The target was the response regulatory domain-containing protein from Actinomycetota.

Target sequence: MGAMSDVVKHESGDVSVRKARILLYSDDRNVREKVRFAVGPTTHGQPIEWTETATHAAVTERLDNGTFDLVILDGEAAKVGGMAVARQMKHELYACPPILLLVGRPGDAWLATWSEADAAVSHPLDPFVVRDAVDSFFAPATA

Starting minibinder sequence: NLSEKEKEEYVEKLLDEDWDKFKEGLKSYDSLEDFFEFIEKYAEDYLEILVKDPKDLEEIKEIFKKEFKKRIEKYLKSQ

Here is the predicted structure of the unmutated complex.
């Protein structure tokens, strides 16, 4: 009879496909939409559960109340830029999730390293570059 | 409510924590003016995370800008 694990899809959410949980921060709605469109509904076939935030306070609240497989921060966010948020996360969180920064120009690459972010993509956002960067944080399904 | 001395000590602590990284960042910019503008914007954002009292925040931002510029100029003069 079927194993308890992979063959019983309707008994438990754990047997189905676990969602990739991604926290996305930008005060600019258009940036958030561009990122979601670029990445689409899945990464390596894994469904994505997006959590969008427009303020630093919301980022903090979501990190306090949940776990994420990736955090995407807009370094160009107007009130509190994603670089400062990344530094706060790396300094304050015991098990900081991976961070993808959206940076403003090529000269800012050292700041992504300085903030200890795990990867960076430059504005203006190229959808293929954004998708590839996000995919790099998730393993392809093993055959 | 922080005294002026306490605000200065707070700024010096922040500068000390990141000093090696600020020196490395100097290598990435074409001009001191661009470097100062970038670091000041970043620091203002980070200070906004750290400092809750709006009056203290504005005073600490001004102290940071002044002391950071002074440290960098002194460092460059010693090279």
């Amino acid at each position: 009879m079927g194993a308890m694990s992979d063959v019983v899809k309707h008994e438990s959410g754990d047997v189905s496909v676990r969602k990739a949980r991604i926290l996305l921060y930008s005060d600019d709605r258009n940036v958030r939409e561009k990122v979601r469109f670029a990445v689409g509904p899945t990464t390596h076939g894994q469904p994505i559960e997006w959590t969008e935030t427009a303020t630093h306070a919301a980022v903090t609240e979501r990190l306090d109340n949940g776990t994420f497989d990736l955090v995407i921060l807009d370094g160009e966010a107007a009130k509190v830029g994603g670089m400062a948020v990344a530094r706060q996360m790396k300094h304050e969180l015991y098990a900081c999730p991976p961070i993808l920064l959206l940076v403003g120009r090529p000269g800012d690459a050292w700041l992504a390293t300085w903030s200890e972010a795990d990867a960076a993509v430059s504005h203006p956002l190229d959808p293929f570059v954004v998708r590839d960067a996000v995919d790099s944080f998730f393993a392809p399904a093993t055959a | 409510n922080l005294s002026e001395k306490e605000k200065e000590e707070y700024v010096e602590k922040l500068l000390d924590e990141d000093w090696d990284k600020f020196k490395e960042g100097l290598k990435s910019y074409d001009s001191l003016e661009d470097f100062f503008e970038f670091i000041e914007k970043y620091a203002e954002d980070y200070l906004e995370i750290l400092v809750k009292d709006p009056k203290d925040l504005e005073e600490i931002k001004e102290i940071f800008k002044k002391e950071f510029k002074k440290r960098i100029e002194k460092y460059l003069k010693s090279q």

All structures and changes in binding described here were predicted by computation, and none was confirmed by measurement.

The first variant combined S28→D in the binder's helix 1 with F35→M and I49→Y in helix 2. S28 and F35 had rested against the target's W110, and I49 against its H56, V80, A84 and Q88. The variant was predicted to lose much of its affinity, so the starting design remained the parent. No reliable bound structure emerged. Tyrosine may have been too bulky at 49, but any of the mutations could have been responsible.

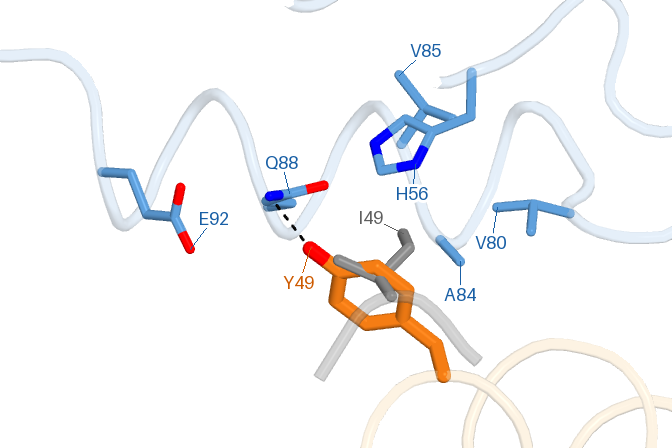
I49→Y near target H56, V80, A84 and Q88, with the old side chain gray, the new one orange and target residues blue. In every panel, a dashed line is a polar contact in that particular model; the description keeps to bonds found in a majority of the models.

Next came Y29→N, in the loop after helix 1, with F38→K and I39→V in helix 2. All three original residues had touched target W110, and F38 also met M83 and L111. The predicted result was an improvement in binding, and this variant became the parent. N29 and K38 stayed against W110, while V39 met target W114. K38 also formed a salt bridge with target D108, which plausibly outweighed its proximity to the positive R105, although its contribution was not isolated.

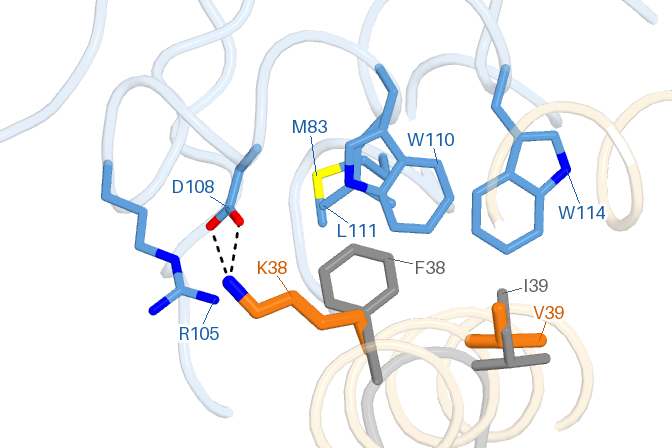
F38→K and I39→V amid target R105, D108, W110 and W114.

Y10→F removed a hydroxyl from a helix 1 residue with no lasting target contact. With it present, the binder's hold was expected to loosen, and the parent was kept. F10 made no steady contact either, yet binder N29 and V39 left the target's tryptophans, and Y42 lost a hydrogen bond to target R87. Any effect was presumably indirect.

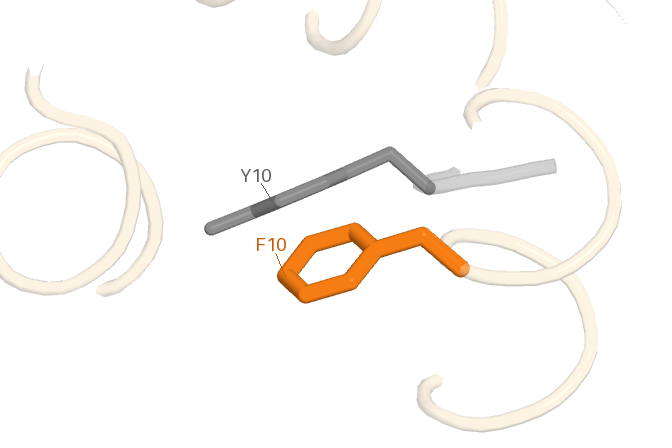
Y10→F, with no target residue near enough to be drawn.

Another variant carried K21→I in helix 1, F35→I and I49→L. K21 had lain on target W114 and paired with E116, F35 had touched W110, and I49 had occupied the patch around V80 and A84. Predicted affinity fell, and the mutations were dropped. I35 kept W110, L49 added target V85, and I21 spread over W110, T113 and W114. These contacts perhaps failed to repay the lost salt bridge and the packing given up by binder S28, N29 and V39.

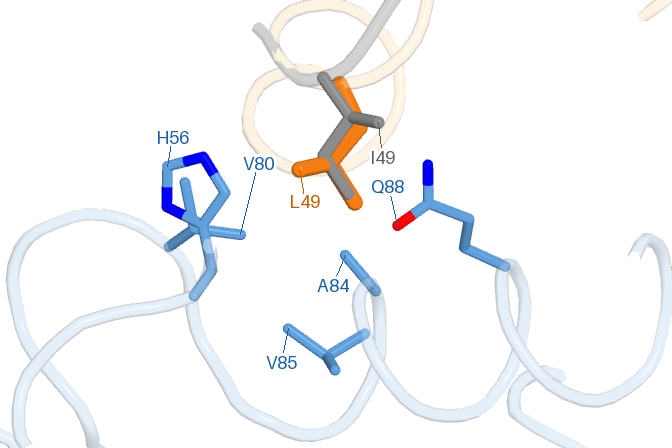
I49→L beside target H56, V80, A84, V85 and Q88.

E17→L and D18→N, both in helix 1, were tried with N29→F. E17 had grazed target R87, D18 had formed a salt bridge with it, and N29 had touched W110. The computed result was a large loss of binding, leaving the parent in place. Neither L17 nor F29 held a contact, and N18 only hydrogen-bonded to R87. Removing two negative charges near an arginine was a likely cost.

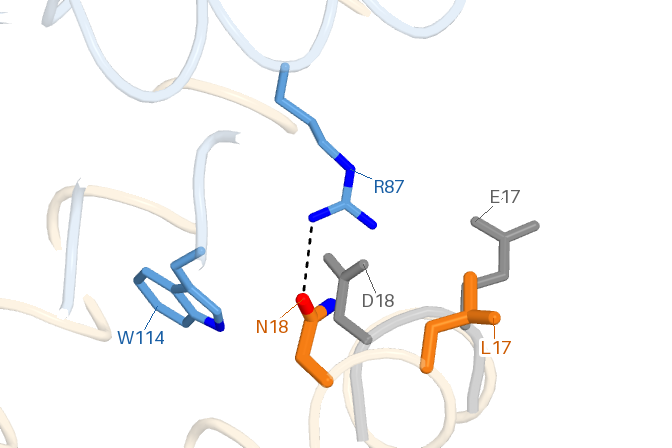
D18→N and E17→L near target R87 and W114.

D34→E lengthened a helix 2 side chain that had formed a salt bridge with target R105. The modelled hold loosened, and D34 was retained. E34 only brushed R105, and binder N29 slipped off W110. In this parent, the longer acid seemed poorly placed to pair with the arginine.

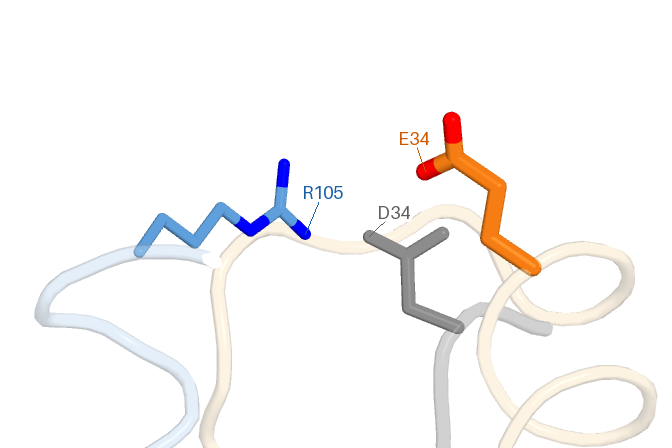
D34→E next to target R105.

D45→E made the same extension farther along helix 2, where the aspartate had packed against target V80 and hydrogen-bonded to the backbone of G81. This variant was predicted to lose affinity and was set aside. E45 kept the hydrogen bond but left V80. Binder N29, K38 and V39 also lost tryptophan contacts while D18 and K21 gained contacts, suggesting a shift across the interface.

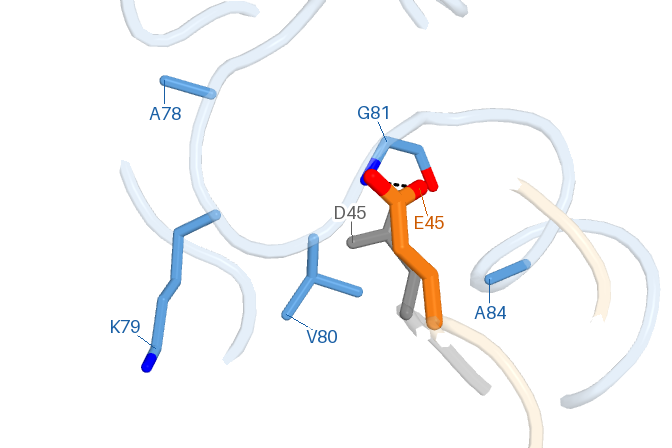
D45→E alongside target K79, V80 and G81.

The next variant joined N29→Y and D34→E with Y42→H in helix 2. N29 had touched target W110, D34 had paired with R105, and Y42 had contacted M83, A84, R87 and W114. Binding was computed to improve, and all three were carried forward. The restored Y29 packed against target R105 and W110 and hydrogen-bonded to D108 and W110. H42 settled against M83 and L111, and this time E34 kept the salt bridge. Since D34→E alone had been unfavorable, the gain probably came from the other mutations or from the combination.

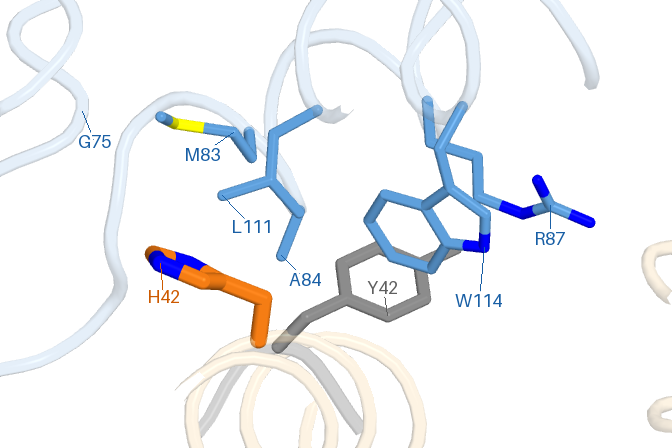
Y42→H among target M83, A84, R87, L111 and W114.

D45→E was then tested in this parent, where D45 still met target V80 and the G81 backbone. The binder's hold was expected to stay about the same, and the parent stood. E45 now preserved both contacts, so the cost of its extra length apparently depended on the surrounding residues.

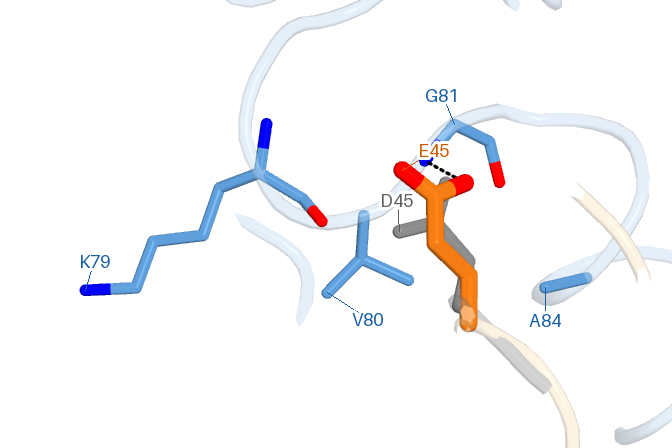
D45→E with target K79, V80, G81 and A84.

A43→L enlarged a helix 2 residue that had scarcely reached target W114. The variant was predicted to gain affinity and became the parent. L43 packed against W114, while binder F22 gave up its contact with that ring and K21 moved away from the like-charged target R87. As the sole mutation, leucine could take the credit, most likely for covering the tryptophan better than a methyl group could.

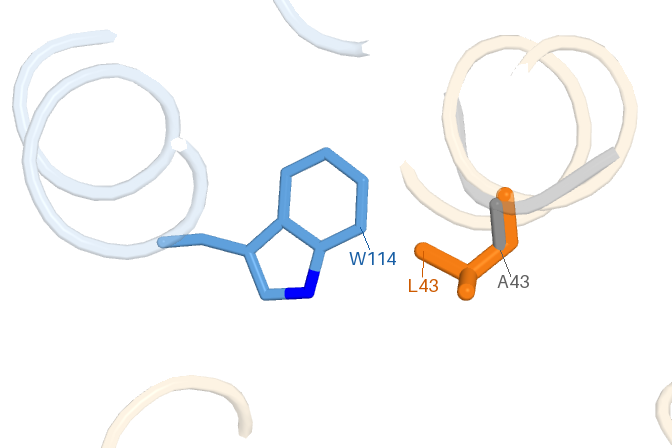
A43→L beside target W114.

G25→A in helix 1 came with K38→Y and D45→G. G25 had lain just within reach of target W110, K38 had paired with D108, and D45 had held V80 and G81. The predicted result was a steep loss of binding, and none was kept. A25 and Y38 packed against W110, and Y38 also reached target L111 and E76. However, the D108 salt bridge and G81 hydrogen bond were gone, a likely penalty, and glycine may have destabilized helix 2.

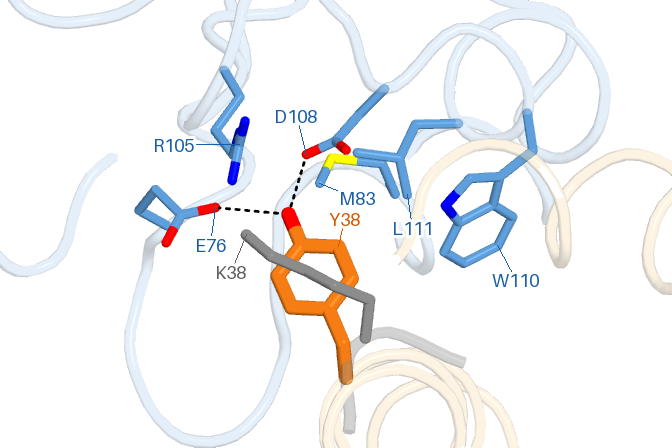
K38→Y surrounded by target E76, D108, W110 and L111.

Three aromatic residues entered through E24→Y and S28→Y in helix 1, and D45→W. E24 had skimmed target W110, S28 had touched G107, and D45 had met V80 and G81. The modelled hold loosened greatly, so the parent stayed. Both tyrosines reached W110, and W45 lay along target K79, V80 and G81, hydrogen-bonding to the K79 backbone. These added contacts did not explain the decline, though losing two acids from the binder may have mattered.

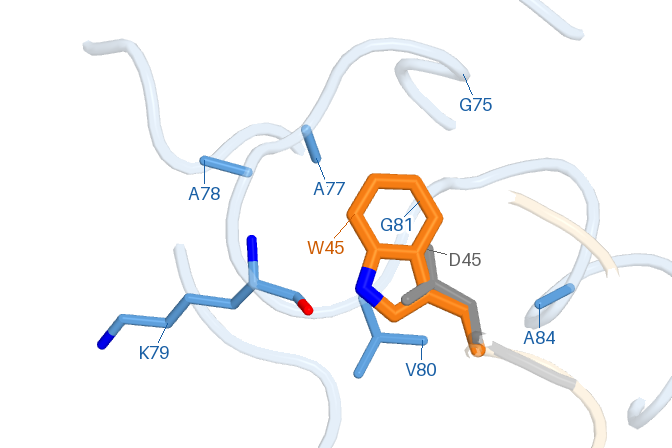
D45→W by target K79, V80 and G81.

D45→E was tried again, now alongside L43, with the aspartate still contacting target V80 and G81. Predicted affinity was essentially unchanged, and D45 stayed. Glutamate reproduced both the packing and the backbone hydrogen bond, suggesting that either acid suited this setting.

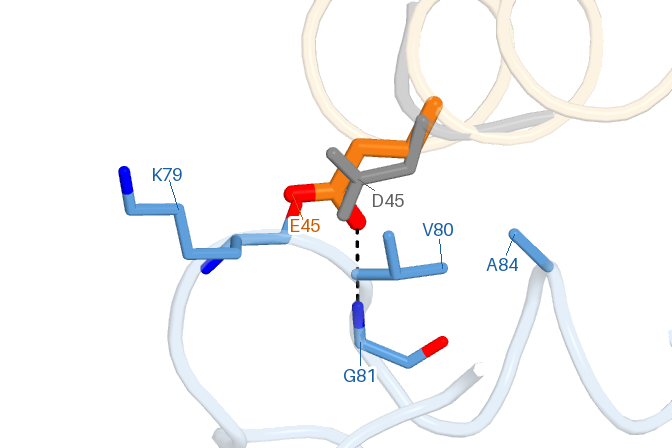
D45→E near target V80, G81 and A84.

S28→N, Y29→L and E34→F altered the stretch from the end of helix 1 into helix 2. S28 and Y29 had touched target G107, Y29 had also engaged D108 and W110, and E34 had paired with R105. A large loss of binding was computed, and the variant was discarded. N28 and L29 made no lasting contacts, and F34 hardly met R105. The binder had probably lost too much of its polar anchoring here.

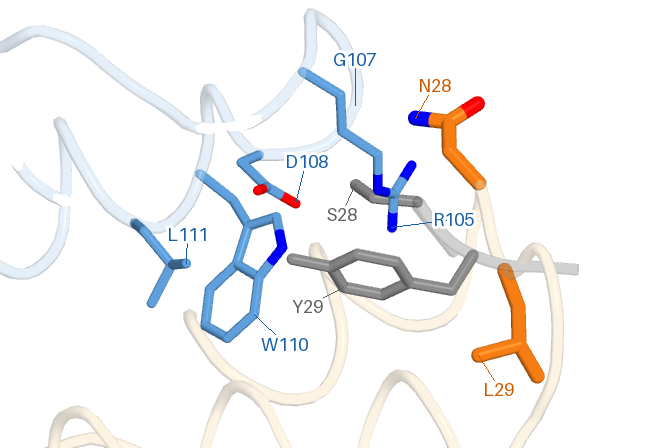
Y29→L and S28→N facing target R105, G107, D108 and W110.

K38→E and H42→Y were combined with K69→R in helix 3. K38 had paired with target D108, H42 had packed against M83 and L111, and K69 had no steady contact. The binder's hold was expected to weaken sharply, and the parent was retained. Y42 kept the packing and added a hydrogen bond to target E76, while R69 stayed out of the interface. E38 put a negative charge beside D108, making repulsion the likeliest cause.

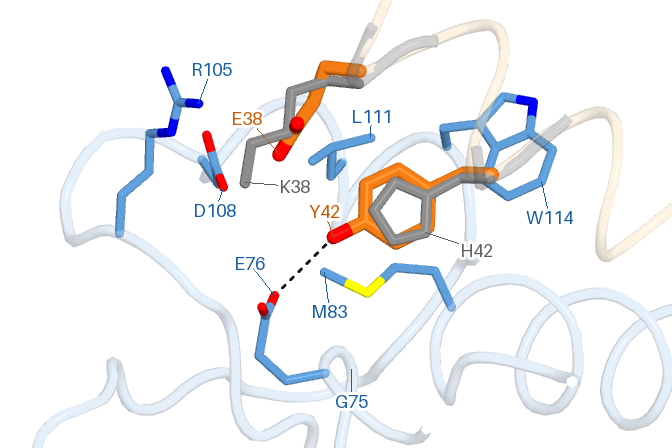
H42→Y and K38→E near target E76, M83, D108 and L111.

Another set comprised D18→N, K21→F and Y29→F. D18 had engaged target R87 and W114, K21 had lain on T113 and W114, and Y29 had hydrogen-bonded to D108 and W110. The variant was predicted to lose affinity and was not adopted. F21 kept the lysine's packing, but N18 retained only a hydrogen bond to W114, and F29 packed against R105 and W110 without hydrogen bonds. Losing the aspartate's charge and the tyrosine's hydroxyl plausibly accounted for the decline.

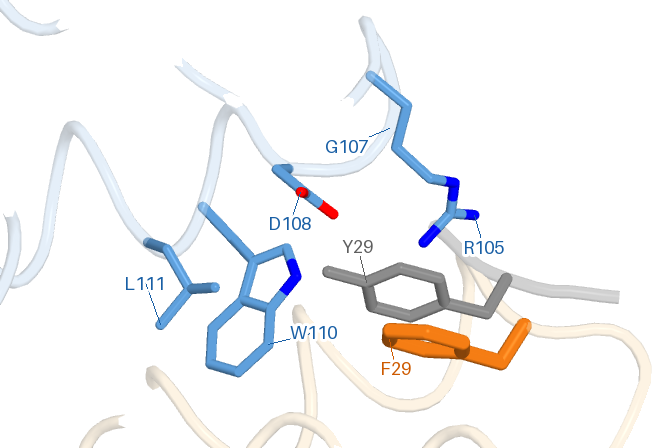
Y29→F amid target R105, G107, D108 and W110.

E34→Q, L43→I and I49→M all fell in helix 2. E34 had paired with target R105, L43 had covered W114, and I49 had met H56, V80, A84 and Q88. The computed result was weaker binding, so the parent remained. I43 and M49 preserved their contacts, with M49 adding V85, but binder Y46 left target A84. Neutral Q34 let go of R105, which made the missing salt bridge the main suspect.

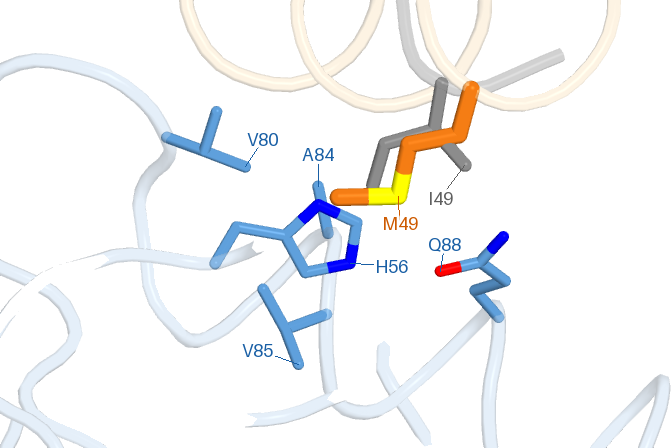
I49→M with target H56, V80, A84, V85 and Q88.

F22→P in helix 1 accompanied L43→I and E48→F in helix 2. F22 had rested on target W110 and L43 on W114, while E48 had no lasting contact. The modelled hold loosened greatly, and these mutations were rejected. I43 stayed on W114 and F48 reached target V80, but P22 lost W110. Proline, which lacks a backbone amide hydrogen, may also have disrupted helix 1.

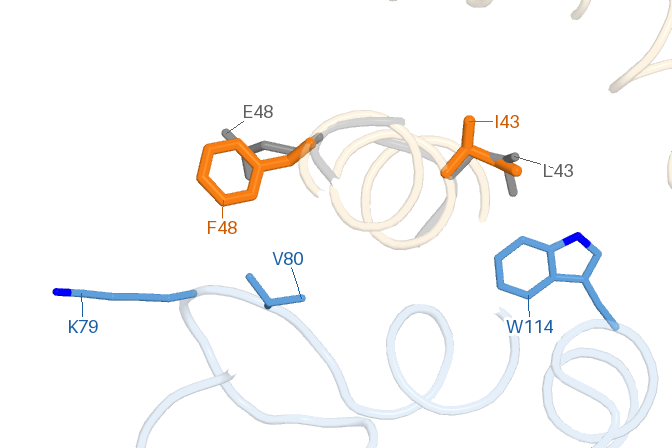
L43→I and E48→F near target K79, V80 and W114.

The best design overall was the one produced by A43→L. It differed from the start by D34→E, F38→K, I39→V, Y42→H and A43→L, position 29 having returned to tyrosine. It was predicted to bind far better than the starting design, with a confidently modelled interface.

Final sequence: NLSEKEKEEYVEKLLDEDWDKFKEGLKSYDSLEEFFEKVEKHLEDYLEILVKDPKDLEEIKEIFKKEFKKRIEKYLKSQ

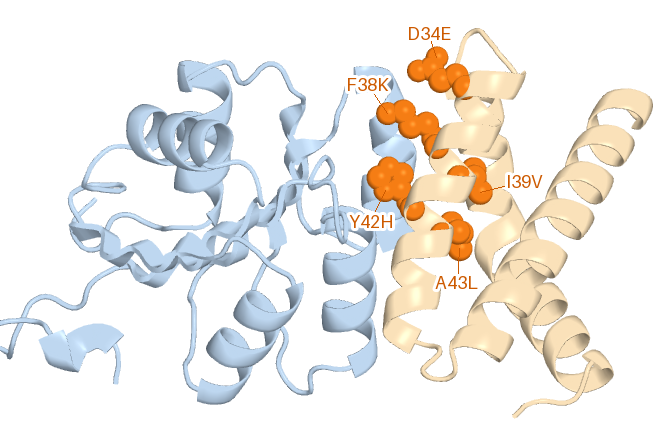
The whole final complex, with the target pale blue, the binder pale orange and side chains that differ from the start as orange spheres.

The predictions favored nonpolar cover for the target's two tryptophans, with binder F22, Y29, F35 and V39 on W110, and L43, Y46 and the chain of K21 on W114. Leucine at 43 was the only gain traced to a single mutation. Binder H42 against target M83 and L111, and I49 against H56, V80, A84 and Q88, completed the packing.

Around this surface, the predictions favored matched polar groups: binder acids at 18 and 34 for target R87 and R105, lysine at 38 and a tyrosine hydroxyl at 29 for D108, and an acid at 45 for the G81 backbone. Aspartate and glutamate at 45 were about equal in the later parents. The changes to avoid, mostly inferred from combined mutations, were neutralizing or reversing those charges, putting proline or glycine into the contact helices, and adding bulky aromatics at the edges. Extra contacts alone did not reliably improve predicted binding.